# Nanobody mutations against a ribonuclease P protein

The target is the ribonuclease P protein component from Candidatus Parcubacteria bacterium.

Target sequence: MEKIKRLQRKDFKEVLEKGKTINTSYLVLKYLKQNLPYFRLGILISKKVSKKATERNKIKRRIREIVRLNLPETSQKMDMVFIVIPGIKNEFSILKEKVLRIFEKLKNAE

Starting nanobody, numbered sequentially along the chain: QVQLVESGGGLVQAGGSLRLSCAASGSTSDIVLMGWYRQAPGKQRELVAAIMDTGDTLYADSVKGRFTLSRDNAKNTVYLQMNSLKPEDTAVYYCNVIGRPNYWGQGTQVTVSS

Predicted structure:
């Protein structure tokens, strides 16, 4: 069973409209509980993070992998939109630390 | 820390056009997404359109094909071209920027008469 899928462009709108927000220094999470059997993940990265599309895509792939391997334990799945703030370093260990900090805050918000 | 200046609202006949603009100033380095929400009387605020500095855009289904959002990254300004306006487009339109943290404009009234 797939535990996580990509959030489609059309579905970003509801998360942006109705989602709750967790702010940290270099990552913001907007999330919305859904009655689906899996999570859905979207990632927004501006050119201010990197002018190179290849680098922005690498950050997306790394964040997706980290999220997939560290999904929070919840009874209800959710849609998640990560917003990457300029200044974040494109290093796997740093990205992992930032994602896990978000998930720690998410757990405490329940 | 971020100030949003909205302009371009007003009264227009159905089928007409308006162009909204929103300029962001101040501490704009953390802005990721800029766009417009609207709220009609007695309804919840809804996303109309949003744009990344990459040019990637999102539109509400109710406005696709009629509204066009564009962004001038050098000026941190977005423009919403609203064509073929309908009475159901009547609302207060709020500029919104998403980053750390989120900022909202004070709103501009758009009224479309039949």
């Amino acid at each position: 069973m797939e535990k996580i899928k990509r959030l489609q462009r059309k579905d970003f709108k509801e998360v942006l409209e109705k989602g709750k927000t967790i702010n940290t220094s270099y990552l913001v999470l907007k999330y919305l509980k859904q009655n689906l059997p899996y999570f859905r993940l979207g990632i927004l990265i501006s050119k201010k993070v990197s002018k190179k599309a290849t680098e922005r895509n690498k950050i997306k792939r790394r964040i997706r992998e980290i999220v997939r391997l560290n999904l929070p334990e919840t009874s209800q799945k959710m849609d998640m939109v990560f917003i990457v703030i300029p200044g974040i370093k494109n290093e796997f260990s740093i990205l992992k630390e930032k994602v896990l900090r978000i998930f720690e805050k998410l757990k405490n918000a329940e | 820390q971020v100030q949003l200046v909205e302009s371009g609202g007003g009264l227009v006949q159905a089928g007409g056009s308006l162009r909204l603009s929103c300029a962001a100033s101040g501490s704009t380095s953390d802005i990721v997404l800029m766009g417009w929400y609207r709220q009609a009387p007695g309804k919840q605020r809804e996303l109309v359109a949003a744009i990344m500095d990459t040019g990637d855009t999102l539109y509400a289904d109710s406005v696709k094909g009629r509204f066009t959002l564009s962004r001038d990254n050098a000026k941190n300004t977005v423009y919403l071209q609203m064509n073929s306006l309908k009475p159901e487009d009547t609302a207060v339109y709020y500029c919104n920027v998403i980053g750390r943290p989120n900022y909202w404009g004070q709103g501009t009234q758009v009224t479309v008469s039949s």

All structures and outcomes here are computed predictions, and none has been tested by experiment.

## Round 1: L33I/M52A

In this model, L33I/M52A appears to leave the binder far worse at binding the target. In the starting design, our first reference, Leu33 of CDR1 rests against target Leu16, and Met52 of CDR2 lies along target Leu44, Ile45 and Ser46. The mutant cannot be placed reliably. Reshaping one hydrophobic side chain and truncating another may spoil the fit, but their effects cannot be separated.

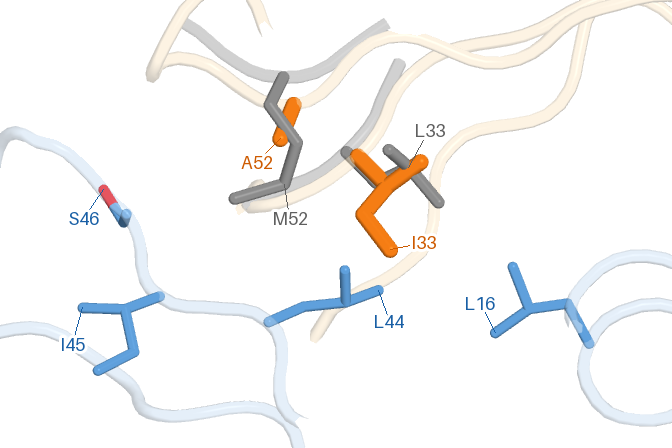
L33I/M52A near target Leu16, Leu44, Ile45 and Ser46, with old side chains gray, new ones orange and target residues blue. Each close-up shows one of several predicted models, with close polar atoms joined by dashes; the text goes by what most predictions agree on, which may be fewer bonds.

## Round 2: Y59F

Under Y59F, predicted binding to the target is worse. Tyr59 in CDR2 hydrogen-bonds through its backbone to target Lys13, whereas Phe59 only grazes that residue. The deleted hydroxyl does not make this bond, so its effect may be indirect, through the position of the backbone.

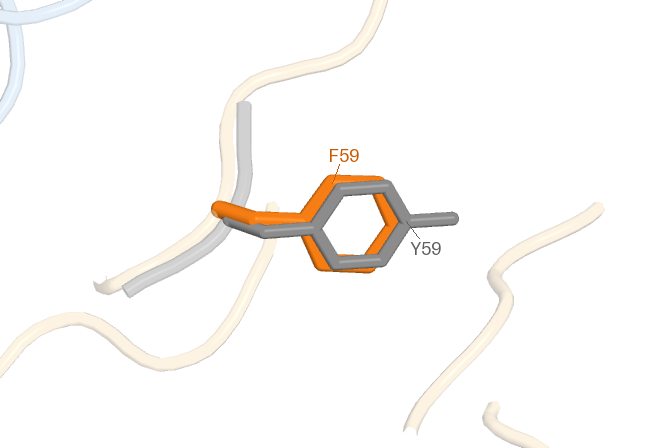
Close-up of Y59F on the binder.

## Round 3: R100G

With R100G installed, the nanobody is expected to be a far inferior binder. Arg100 in CDR3 hydrogen-bonds to the backbone of target Ser25 and lies against target Ser25 and Ile85. The mutant has no dependable binding mode, perhaps because glycine both removes these contacts and loosens the loop.

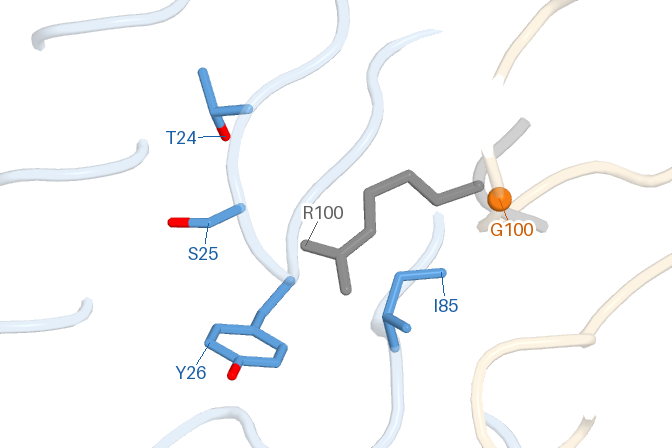
R100G beside target Thr24, Ser25, Tyr26 and Ile85.

## Round 4: D30M/R100L

D30M/R100L leaves the modelled binder far worse at binding. Met30 in CDR1 touches target Ile85, as Asp30 does. Leu100 meets target Val28 and Ile85, but its side chain cannot hydrogen-bond to the target backbone at Ser25. That loss is a plausible cause, though Met30 may share the blame.

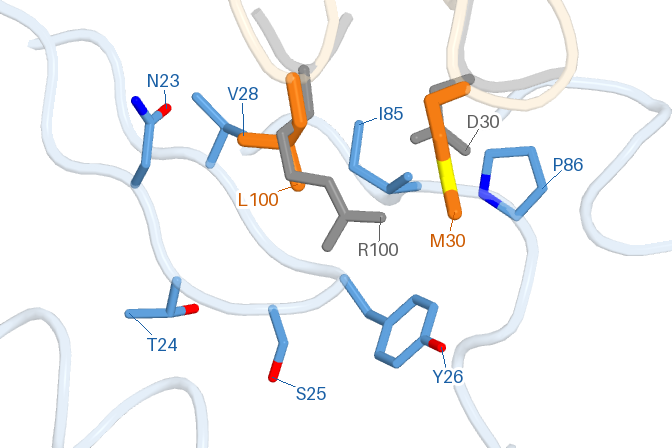
D30M/R100L with target Ser25, Val28 and Ile85.

## Round 5: S29N

Under S29N, predicted binding is essentially unaffected. Both small polar residues at this CDR1 position only brush target Lys48 and Pro86. Binder Met52 loses contact with target Ser46, while binder Arg71 no longer sits near the like charge of target Lys48. The starting design remains the reference.

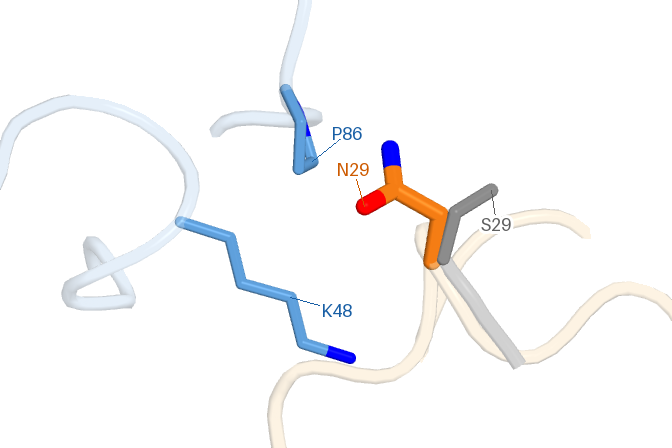
S29N next to target Lys48 and Pro86.

## Round 6: V32S/D53N

With V32S/D53N installed, the nanobody is predicted to be a much poorer binder. Val32 in CDR1 contacts target Ile83. Asp53 in CDR2 sits against target Ser46 and Lys47 and hydrogen-bonds to the latter's backbone. The mutant's placement is uncertain, and the loss of hydrophobic surface, negative charge or both could be responsible.

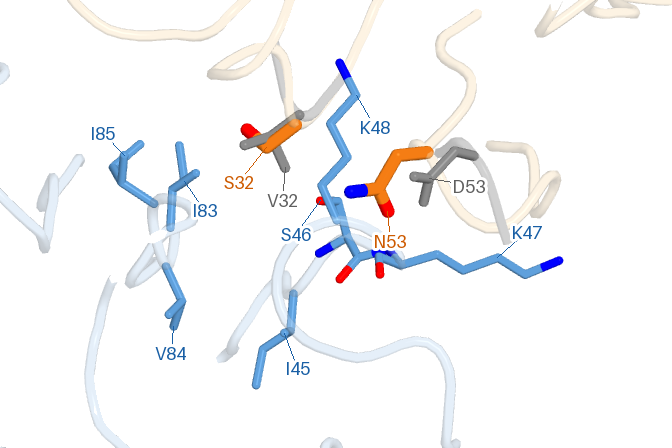
V32S/D53N laid onto the reference pose, with target Ser46, Lys47 and Ile83.

## Round 7: S29F/N102E

In this model, S29F/N102E appears to make the binder better at binding the target. Phe29 settles against target Lys48 and Pro86, which serine hardly reaches. In CDR3, Glu102 turns a glancing contact with target Lys30 into a salt bridge, although binder Met52 again loses touch with target Ser46. The added surface and the charge pairing could each help, and neither is tested alone. This double mutant becomes the reference.

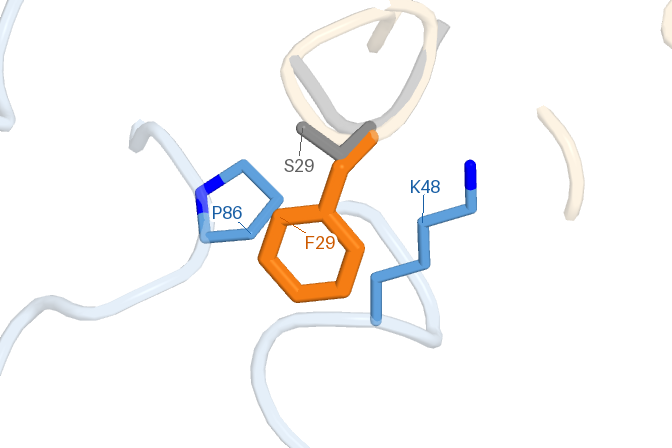
S29F with target Lys48 and Pro86.

## Round 8: D53W/T57E

Under D53W/T57E, computed binding is far worse. In the reference, Asp53 bonds to the backbone of target Lys47, and the backbone of Thr57, also in CDR2, bonds to target Arg9. No trustworthy complex emerges for the mutant. Tryptophan may be too bulky for the aspartate's site, but Glu57 could also contribute.

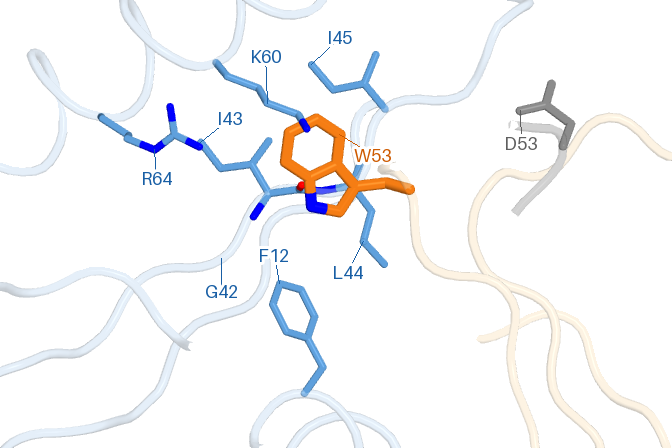
D53W laid onto the reference pose, with target Phe12, Leu44 and Ile45.

## Round 9: D53R

With D53R installed, the nanobody is expected to bind far less well. The contacts of Asp53 with target Ser46 and Lys47 give way to an uncertain binding mode. A long, positive side chain probably suits the neighborhood of target Lys47 and Lys48 poorly.

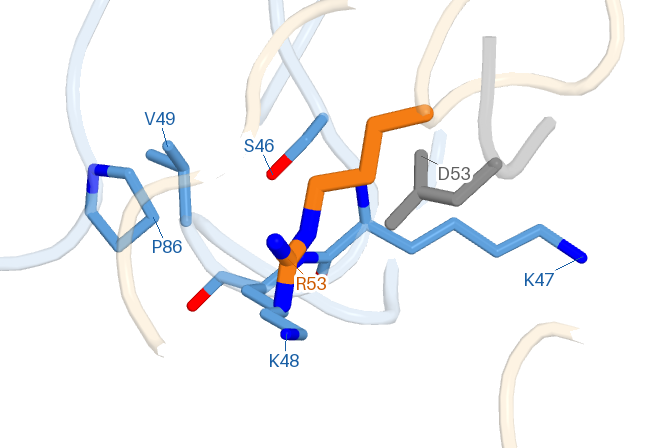
D53R laid onto the reference pose, near target Ser46, Lys47 and Lys48.

## Round 10: F29Y

In this model, F29Y appears to improve binding. Tyr29 keeps the contacts with target Lys48 and Pro86 and adds a hydrogen bond from its own backbone to Lys48. The new hydroxyl does not make that bond, so the contacts explain the gain only in part. F29Y joins the reference.

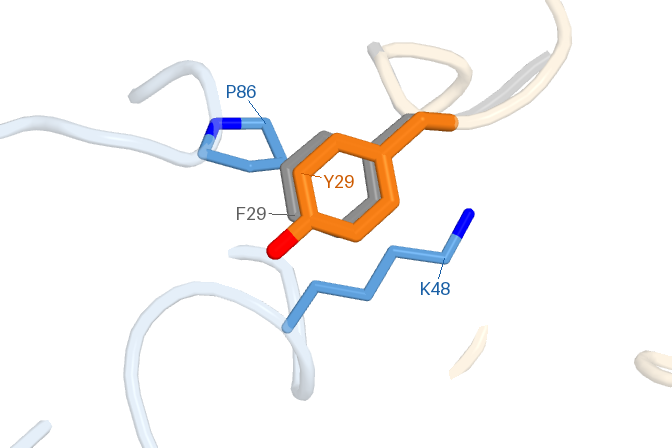
F29Y beside target Lys48 and Pro86.

## Round 11: I98K

Under I98K, predicted binding is far worse. Ile98 in CDR3 leans on target Ile83, and Lys98 lies against both target Leu16 and Ile83, where a charge is probably costly to bury. The framework contacts also change: binder Asp61 gains a salt bridge to target Lys13, while binder Leu47 loses its contact with target Leu16 and its backbone bond to target Glu17.

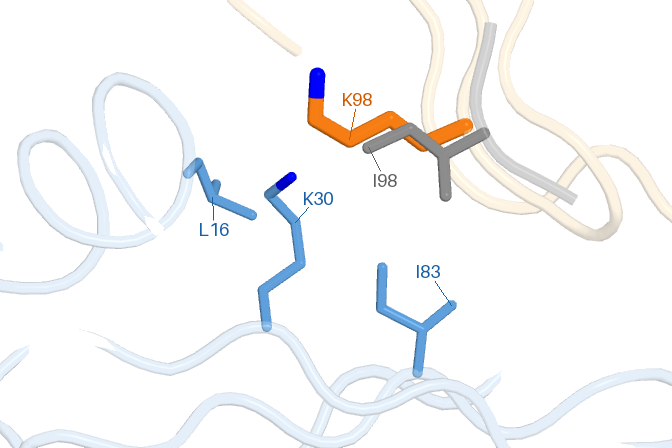
I98K among target Leu16, Lys30 and Ile83.

## Round 12: L33F

With L33F installed, the nanobody is predicted to be a far inferior binder. Leu33 contacts target Leu16, but Phe33 meets target Lys30 instead. Binder Tyr29, Asp30 and Val32 lose contact with target Pro86, Ile85 and Ser46, respectively. The larger ring seems to shift the whole nanobody, and new CDR2 contacts, including a salt bridge from Asp56 to target Arg9, do not compensate.

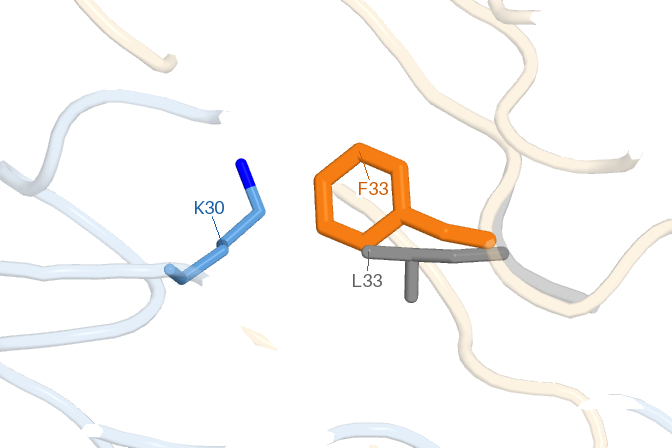
L33F with target Lys30, the old binder laid onto the new pose.

## Round 13: R100K

In this model, R100K appears to leave the binder no better or worse. Lys100 reproduces arginine's hydrogen bond to the backbone of target Ser25 and its contacts with target Ser25 and Ile85, suggesting that another long hydrogen-bond donor will serve. The reference keeps Arg100.

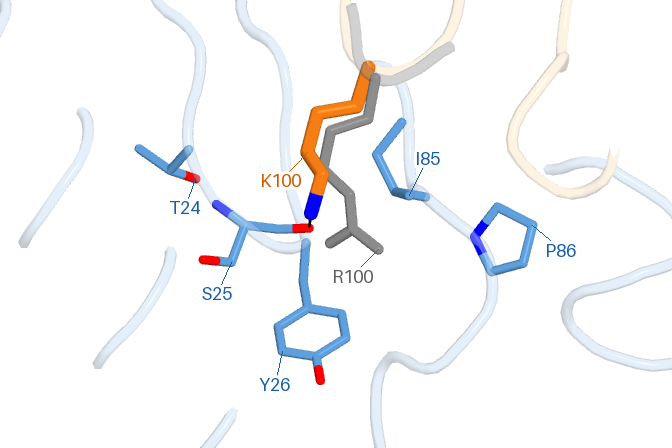
R100K near target Ser25 and Ile85.

## Round 14: D53S

Under D53S, modelled binding is far worse. In the current reference, Asp53 hydrogen-bonds to both target Ser46 and the backbone of target Lys47. The serine mutant cannot be positioned with any certainty. Bulk is an unlikely problem here, so serine may lack the necessary reach or charge.

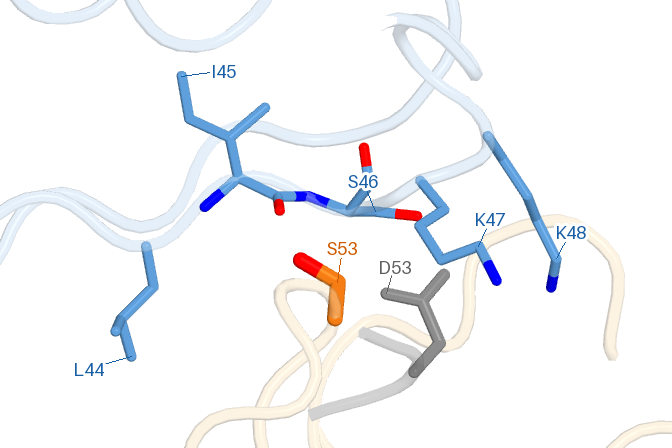
D53S laid onto the reference pose, beside target Ser46, Lys47 and Lys48.

## Round 15: P101Y

With P101Y installed, the nanobody is expected to be a superior binder. Pro101 in CDR3 has no consistent target contact, and Tyr101 only skims target Asn23. However, the backbone of binder Arg100 now hydrogen-bonds to Asn23, while binder Ile98 leaves target Ile83. Replacing proline may let the loop settle into a more suitable shape. P101Y is carried into the reference.

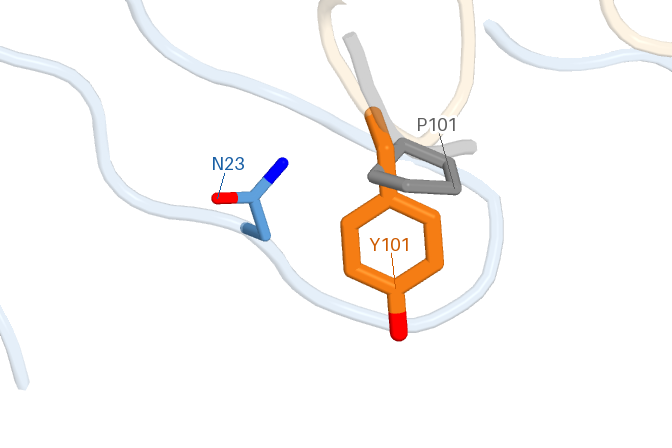
P101Y next to target Asn23.

## Round 16: Y29E

In this model, Y29E appears to leave binding about the same. Glu29 gives up the backbone bond to target Lys48 and makes only faint contact with target Lys48 and Pro86. Attraction to the nearby lysine might offset these losses, although no salt bridge appears. Tyr29 stays in the reference.

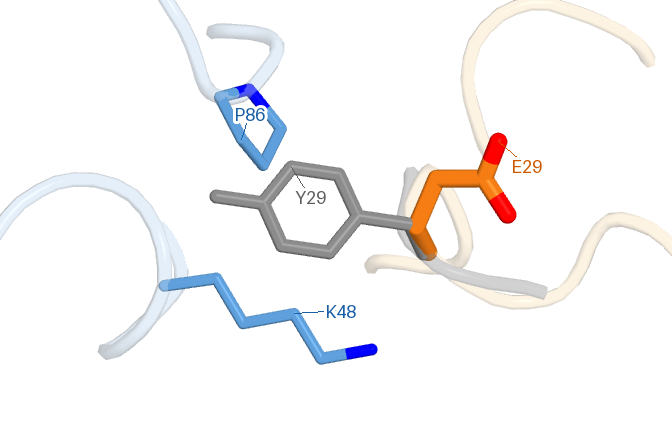
Y29E with target Lys48 and Pro86.

## Round 17: R100Q

Under R100Q, predicted binding is about unchanged. Gln100 keeps the bond from its backbone to target Asn23 and adds hydrogen bonds to the backbone of target Thr24 and Tyr26, while binder Leu58 loses contact with target Arg9. A positive charge thus seems unnecessary at position 100, at least alongside Tyr101. The reference retains arginine.

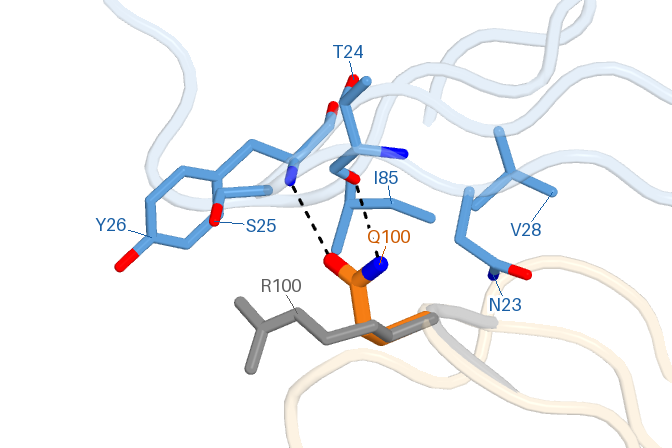
R100Q near target Asn23, Thr24, Ser25 and Tyr26.

## Round 18: I98L

With I98L installed, the nanobody is predicted to be an equivalent binder. Ile98 now rests on target Lys30, and Leu98 touches both that residue and target Ile83. Meanwhile, binder Tyr29 loses its backbone bond to target Lys48. Set beside I98K, this suggests that hydrophobicity matters more here than exact shape. The reference keeps Ile98.

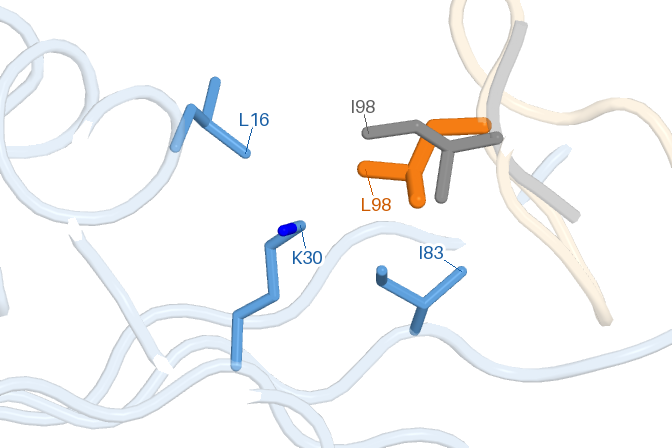
I98L among target Leu16, Lys30 and Ile83.

## Round 19: D53T

In this model, D53T appears to leave the binder far worse at binding. Thr53 preserves the hydrogen bonds to target Ser46 and the Lys47 backbone, but no longer fits closely against those residues, and binder Leu58 loses contact with target Lys13. The bonds alone seem insufficient, which points to aspartate's charge or shape. The mutation is dropped.

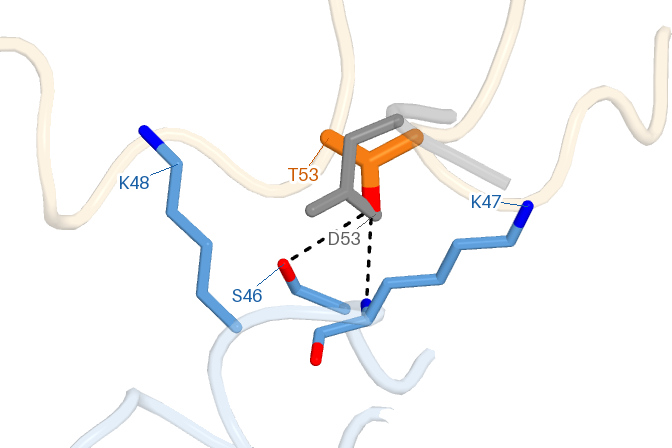
D53T beside target Ser46, Lys47 and Lys48.

## Final design: S29Y/P101Y/N102E

The best design is the reference from round 15, which is predicted to bind far better than the start and has a confidently modelled interface.

Final sequence: QVQLVESGGGLVQAGGSLRLSCAASGSTYDIVLMGWYRQAPGKQRELVAAIMDTGDTLYADSVKGRFTLSRDNAKNTVYLQMNSLKPEDTAVYYCNVIGRYEYWGQGTQVTVSS

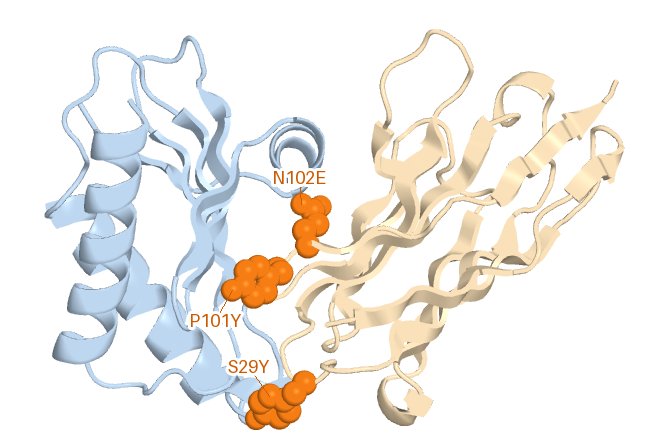
The final complex, with the target pale blue, the binder pale orange and the side chains changed from the start as orange spheres.

## What this target wants from a binder

The predictions most clearly favor keeping binder Asp53 against target Ser46 and Lys47, since arginine, serine and threonine each fare far worse. They also favor medium-sized aliphatic side chains: Leu33 against target Leu16, and isoleucine or leucine at binder position 98 near target Lys30 and Ile83. Binder Val32 and Met52 add hydrophobic contacts, but are mutated only in pairs with other positions. Binder Tyr37, Leu47 and Leu58 line the target's helical stretch from Arg9 to Glu17 and remain untested.

The predicted gains come with Tyr29 against target Lys48 and Pro86, where glutamate does about as well, with tyrosine replacing binder Pro101, and with Glu102 opposite target Lys30, though its separate contribution is unknown. At binder position 100, the predictions favor a long hydrogen-bond donor, such as arginine, lysine or glutamine. They argue against glycine there, phenylalanine at 33 or 59, and lysine at 98.